Researcher: The target is a polymer-forming cytoskeletal protein from unclassified Acidobacteriota: MKFRLKQSDQVSGFLDKGTNMTGELEFAGTLRIDGNFQGSISTGDNLVIGEHAVVHADIKVGELEIHGQFFGSIQAKHRVEIFPSGRVRGDIHTPVLCVNAGAMLDGGIRMVDERPEETSVATQAISEQSDTEHERP

The starting design is a 63-residue minibinder: SRLSVRLRLPSGAEVELTANDYDNPVDLYVSGTEDEEEIRRIAESFFRAMGFSGEIEFEIEEQ

Co-folded model of the target and the binder:
């Protein structure tokens, strides 16, 4: 079934202040949460947790801005930034983490670079391929 | 430009929302349930969650 909102305002946020939602959220583009969410969130793009938001979730994201409260786990491909009003409890996996003065962060932090083993794998493959299949360029 | 949002609820119902580039009608699709009152509640709850408090018109399109 299709529903259409007949309203002139633009979509500028998801979960307006005071609303509650539970589920598995997937999106593309930039989304901002200002209400309460529980479940999981998956995107390759950007998420903003507004300062009035309370989010209990497992998050996979490209970039994440936290101005409100977050509880759970975060896996960010590019960056996590916790703003002065931000309060985070749980685990964070991200190559770049910025924590501003006044923010709270309580939990495990892993700043992962996905390529620490690349040289080892390549060397292992080359070493094992001692066969001289002749390709001596 | 375009925002695409998909939410799967604990009941198994699924909500998909697409906001067009022209920033006009926000189309919402509800599936995974055939209970029309549940569908209406889900749609209204989702529009409220998106921060819309204005009038919501329901255009029921059958496939």
């Amino acid at each position: 079934m299709k529903f259409r909102l007949k309203q002139s305002d633009q979509v500028s946020g998801f979960l307006d202040k005071g609303t509650n939602m539970t589920g598995e959220l997937e999106f593309a583009g930039t989304l901002r949460i200002d209400g309460n969410f529980q479940g999981s969130i998956s995107t390759g793009d950007n998420l903003v947790i507004g300062e009035h938001a309370v989010v209990h979730a497992d998050i996979k994201v490209g970039e994440l801005e936290i101005h409100g409260q977050f509880f759970g786990s975060i896996q960010a491909k590019h960056r996590v930034e916790i703003f002065p009003s931000g309060r985070v409890r749980g685990d964070i996996h991200t190559p770049v983490l910025c924590v501003n003065a006044g923010a709270m962060l309580d939990g495990g932090i892993r700043m992962v670079d996905e390529r620490p083993e690349e040289t080892s794998v390549a060397t292992q493959a080359i070493s094992e391929q001692s066969d001289t299949e002749h390709e001596r360029p | 430009s375009r925002l695409s949002v998909r939410l799967r609820l604990p009941s198994g119902a699924e909500v998909e929302l697409t906001a067009n580039d022209y920033d006009n009608p926000v189309d919402l699709y509800v599936s995974g349930t055939e209970d029309e009152e549940e569908i209406r509640r889900i749609a209204e709850s989702f529009f409220r969650a998106m921060g819309f408090s204005g009038e919501i018109e329901f255009e029921i399109e059958e496939q």

Where do they meet?

Modeller: The binder's first strand pairs with target Glu24 to Ala28, and its third strand with target Met1 to Leu5. Its helix covers hydrophobic target residues, including Phe3, Phe14 and Met21. All structures and outcomes here are computed, not measured in the lab.

Researcher: Does changing binder Leu7 to Glu and Val26 to Asn gain affinity?

Modeller: No, predicted affinity falls. Leu7 lies against target Met21, Gly23, Leu25 and Phe37, and Val26 makes a backbone hydrogen bond with target Leu5. The variant has no reliable pose. Burying a charge at position 7 is a plausible cause.

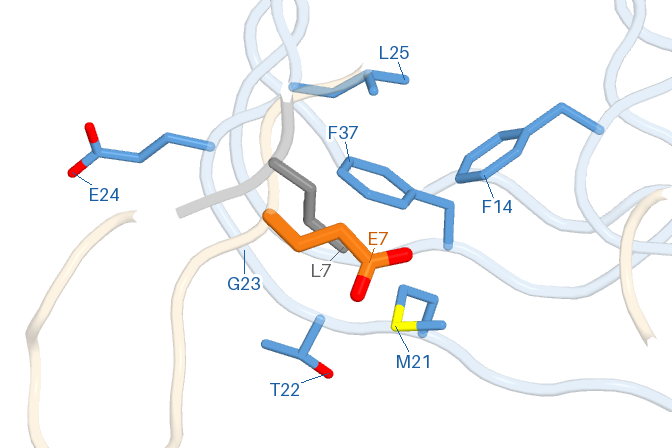
Leu7 (gray) to Glu (orange), overlaid on the earlier pose, with target Met21, Leu25 and Phe37 in blue. Dashes in these pictures mark polar contacts in a single prediction; the text counts only contacts that most of the models share.

Researcher: What does Val5 to Ile do to the strength of the complex?

Modeller: Nothing notable is predicted, so the starting design remains our template. Ile keeps Val's contact with target Phe27 and reaches Leu31, while binder Glu57 stops resting on target Lys6.

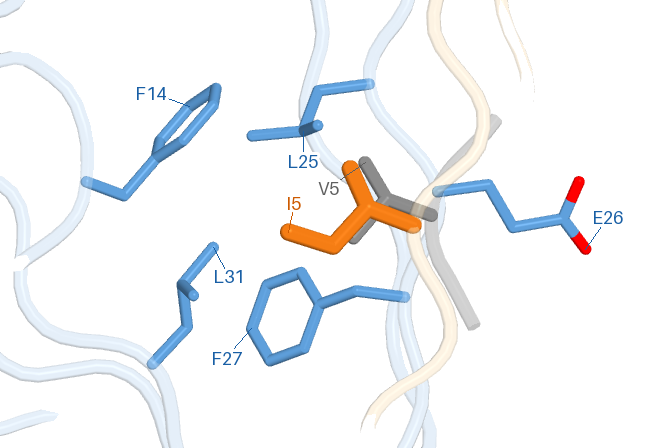
Val5 to Ile beside target Phe27 and Leu31.

Researcher: Does Phe47 to Val leave the target bound more firmly?

Modeller: No, about as firmly in the model. Both side chains meet target Leu5, suggesting the ring is dispensable. Binder Met50 gains contacts with target Val11 and Ser12, without evident benefit.

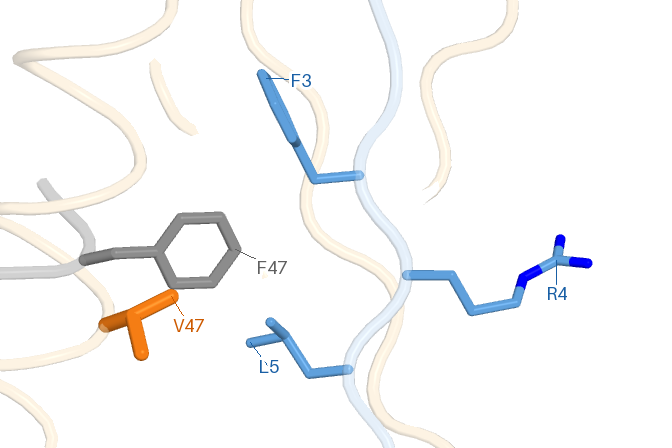
Phe47 to Val near target Phe3, Arg4 and Leu5.

Researcher: Predict the consequence of Tyr29 to Arg with Ala49 to Trp for target engagement.

Modeller: Probably stronger engagement, and this becomes the template. Ala49 touches target Leu15 and Met21, with backbone bonds to Leu15 and Asp16. Trp instead spreads across target Thr19, Met21, Leu25 and Phe37 and hydrogen-bonds to the Asn36 backbone. Position 29 gives up target Lys2 and only grazes Met1. The large ring covering hydrophobic surface is the likelier explanation, though neither change is isolated.

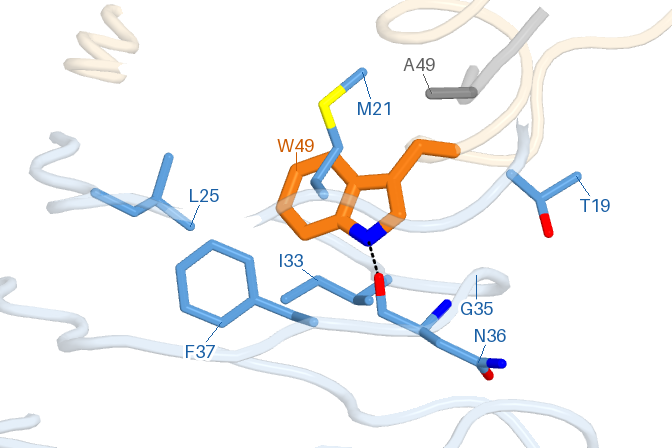
Ala49 to Trp among target Thr19, Met21, Asn36 and Phe37.

Researcher: Does the variant with Trp49 to Lys and Glu59 to His bind less or more avidly?

Modeller: Far less avidly, by prediction, with no dependable pose. Lys may be a poor substitute for the ring against target Met21 and Phe37, and His removes the charge that pairs Glu59 with target Arg4.

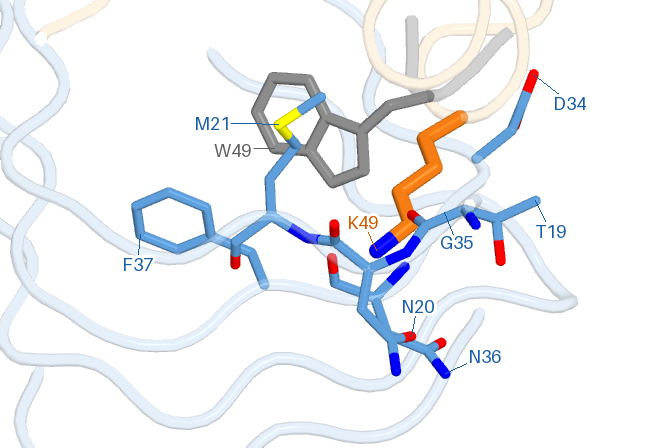
Trp49 to Lys, overlaid on the earlier pose, near target Met21 and Phe37.

Researcher: Do Leu28 to Glu and Trp49 to Leu improve affinity?

Modeller: No, modelled affinity is about unchanged. Position 28 loses target Phe3, while Leu49 keeps target Met21 and Phe37 and adds Ile33. The pose shifts, bringing binder Leu3 and Val5 onto target Leu31, so gains may offset losses.

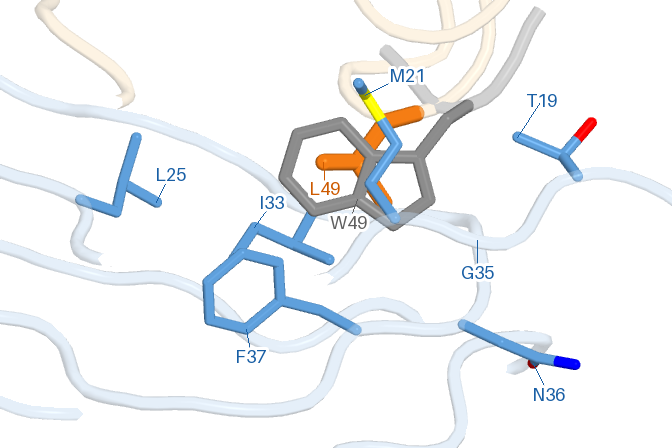
Trp49 to Leu beside target Met21, Ile33 and Phe37.

Researcher: How do Leu3 to Ser and Gly54 to Ser affect the complex?

Modeller: They are predicted to weaken it. Leu3 only brushes target Ala28 and Thr30, and Ser retains just the former. Position 54 loses its faint contact with target Gln7 to Asp9. Such marginal contacts don't explain the drop.

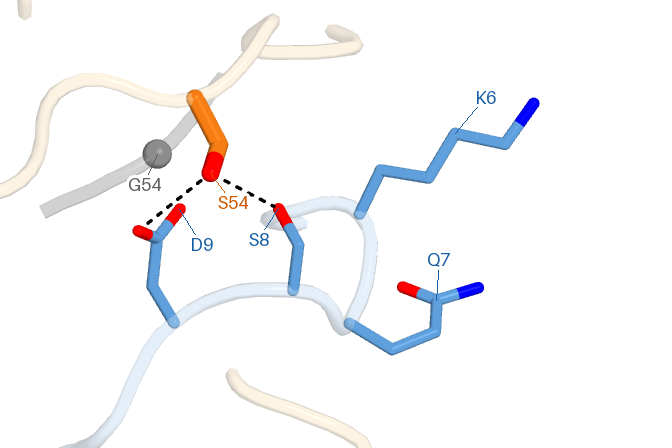
Gly54 to Ser near target Gln7, Ser8 and Asp9.

Researcher: Is the target held more firmly with Ile39 to Ala?

Modeller: Yes, more firmly in the prediction, and the change is kept. Ile contacts target Met1, whereas Ala meets both Met1 and Phe3. Binder Arg40 also reaches target Phe3, and binder Val26 and Val30 regain backbone bonds to the target. The smaller side chain may let that strand settle closer.

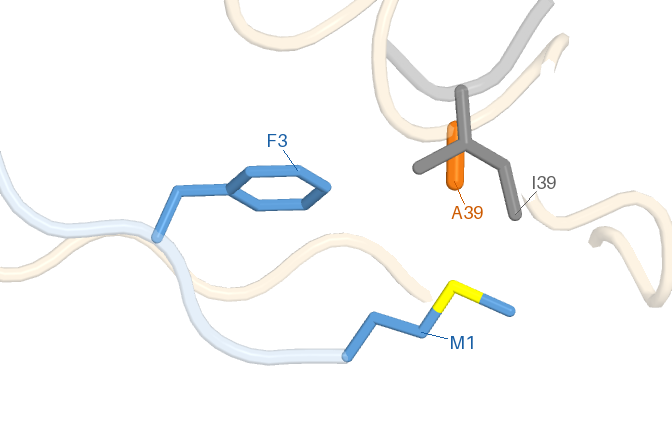
Ile39 to Ala beside target Met1 and Phe3.

Researcher: What engagement do you expect from Ile56 to Gln with Ile60 to Tyr?

Modeller: Probably stronger, and both enter the template. The contacts don't show why. Position 56 trades packing against target Leu5 for a light touch on Lys6, Tyr60 only skims target Met1 and Lys2, and binder Glu61 loses its salt bridge to that lysine.

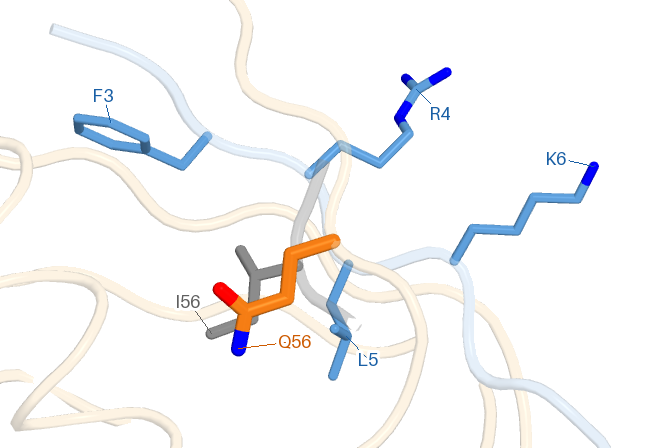
Ile56 to Gln near target Leu5 and Lys6.

Researcher: Is binding more or less avid with Leu7 to Gln and Leu28 to Val?

Modeller: Much less avid, as computed, and no trustworthy pose emerges. In the template, Leu28 pairs with the backbone of target Phe3, and Leu7 occupies the patch around target Met21 and Leu25. As with Glu, a polar side chain probably suits that patch badly, though Val28 may contribute.

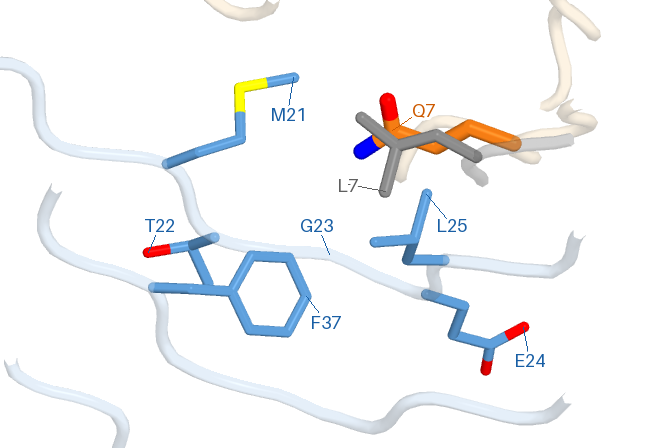
Leu7 to Gln, overlaid on the earlier pose, near target Met21, Leu25 and Phe37.

Researcher: Is there an affinity gain from Ser1 to Ala with Val5 to Phe?

Modeller: No, predicted affinity drops sharply and the pose is uncertain. Ser1 has no stable target contact, while Val5 sits against target Phe27. Since Ile is tolerated there, the ring may simply be too bulky.

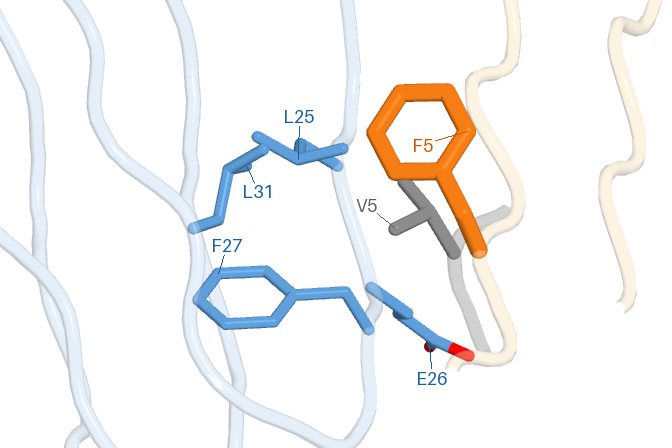
Val5 to Phe, overlaid on the earlier pose, near target Phe27 and Leu31.

Researcher: What do Leu28 to Val and Ser45 to Glu do to the complex's strength?

Modeller: They weaken it in the model. Val28 keeps the backbone bond to target Phe3. Glu45 rests on target Met21, which Ser hardly reaches, but binder Phe46 loses that methionine, possibly a poor exchange.

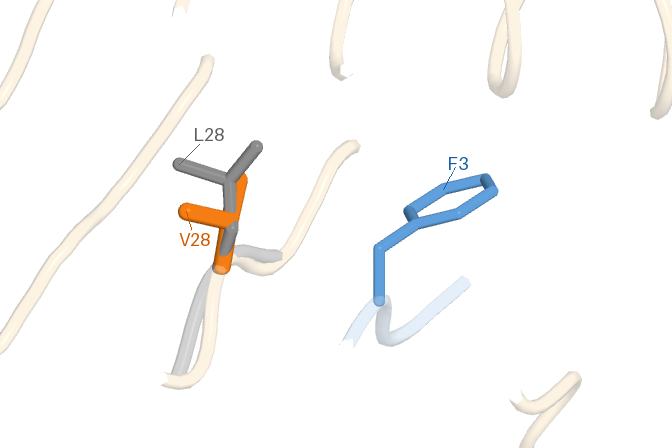
Leu28 to Val beside target Phe3.

Researcher: Do Leu9 to Lys and Tyr60 to Phe give a firmer hold?

Modeller: No, the predicted hold is far weaker. Position 9 still only grazes target Met21 and Thr22, and Phe60 gains packing against target Met1 and Phe3. Binder Arg48 loses target Thr19, but the contacts don't account for so large a fall.

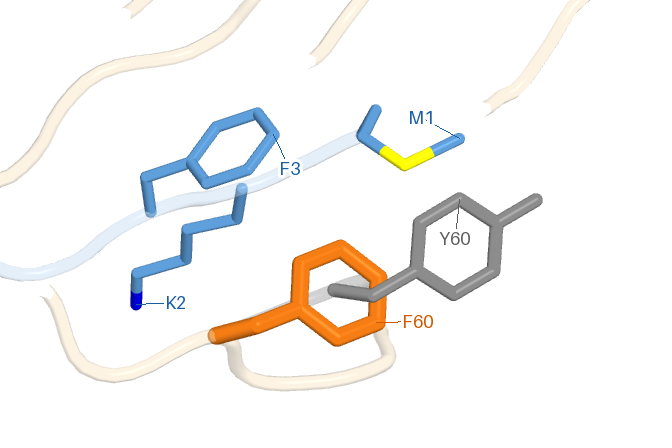
Tyr60 to Phe, with the old binder overlaid on the new pose, near target Met1 and Phe3.

Researcher: Predict engagement for Leu28 to Val alone.

Modeller: Probably weaker, so the earlier decline doesn't require Glu45. The backbone bond to target Phe3 survives, but binder Phe46 again loses target Met21 and binder Trp49 rearranges its contacts. The harm may be indirect.

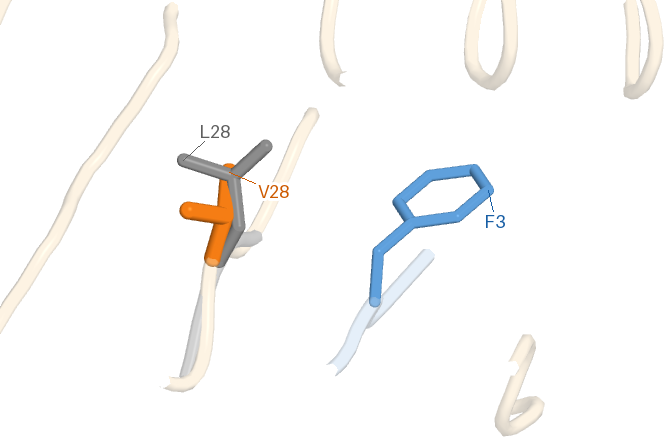
Leu28 to Val with target Phe3.

Researcher: Does the variant with Arg6 to His and Phe58 to Asn bind less or more avidly?

Modeller: It is expected to bind far less avidly. His6 keeps the backbone bond to target Glu26 but loses the salt bridge, consistent with histidine being mostly uncharged. Position 58 goes from brushing target Arg4 to lying against Phe3, an awkward partner for polar Asn. Either change could be responsible.

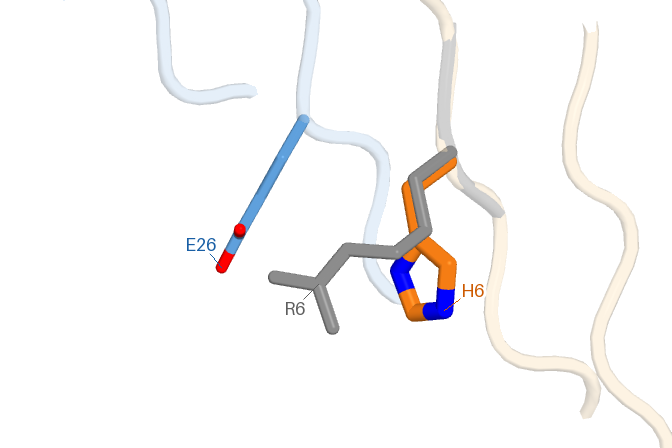
Arg6 to His opposite target Glu26.

Researcher: Do Val26 to Asn and Phe52 to Tyr raise affinity?

Modeller: Yes, predicted affinity improves, and both are kept. Position 26 loses its backbone bond to target Leu5, and position 52 loosens against target Gln7. The benefit may arise elsewhere, as binder Tyr22 now hydrogen-bonds to the backbone of target Arg32 and binder Glu36 meets target Phe3.

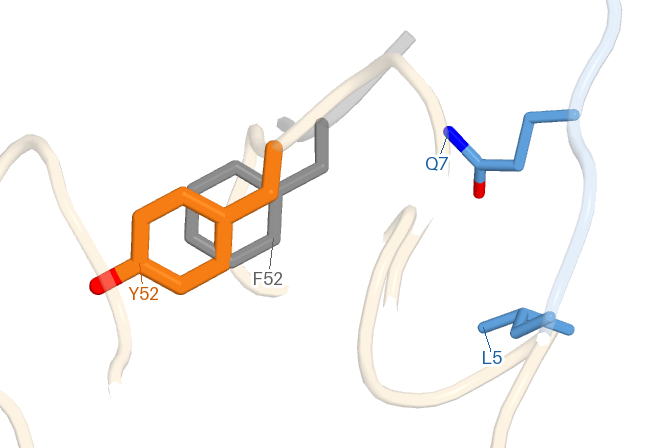
Phe52 to Tyr near target Leu5 and Gln7.

Researcher: What happens to the complex with Leu28 to Val and Glu61 to Val?

Modeller: It is predicted to weaken greatly. Neither position has a lasting contact in the template, and the valines form backbone bonds with target Phe3 and Lys2, respectively. However, the pose shifts and those new Tyr22 and Glu36 contacts vanish, which may outweigh the additions.

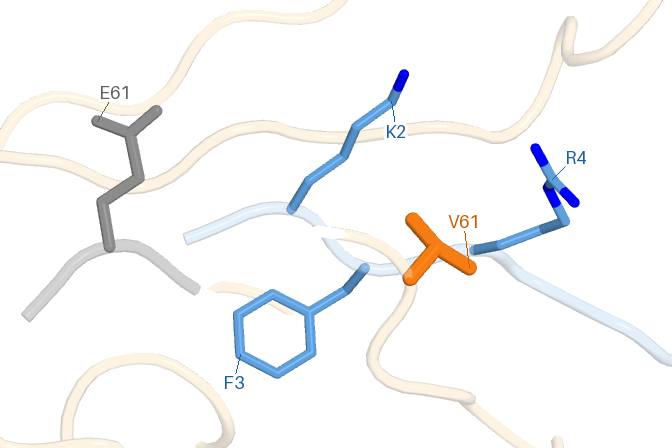
Glu61 to Val, with the old binder overlaid on the new pose, near target Lys2 and Arg4.

Researcher: Which design is best overall?

Modeller: The one carrying Asn26, Arg29, Ala39, Trp49, Tyr52, Gln56 and Tyr60. Its predicted binding is far better than the start's, with a confidently modelled interface: SRLSVRLRLPSGAEVELTANDYDNPNDLRVSGTEDEEEARRIAESFFRWMGYSGEQEFEYEEQ

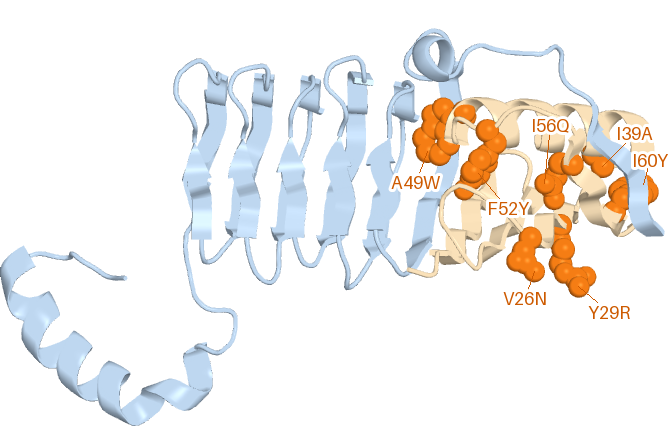
The final complex, with the target pale blue, the binder pale orange and changed side chains as orange spheres.

Researcher: What does this target want from a binder?

Modeller: The predictions favor backbone pairing along two target strands. Binder residues 4, 6 and 8 pair with target Ala28, Glu26 and Glu24. Binder residues 56, 58 and 60 pair with target Leu5, Phe3 and Met1, taking over from the binder's third strand.

Among binder side chains, they favor Val or Ile at 5, Leu at 7, Arg at 6 facing target Glu26, a small residue at 39, and a sizeable hydrophobic one such as Trp at 49, over target Met21 and Phe37. They disfavor Val at 28 and, less certainly because the changes come in pairs, polar residues at 7, Phe at 5 and Lys at 49.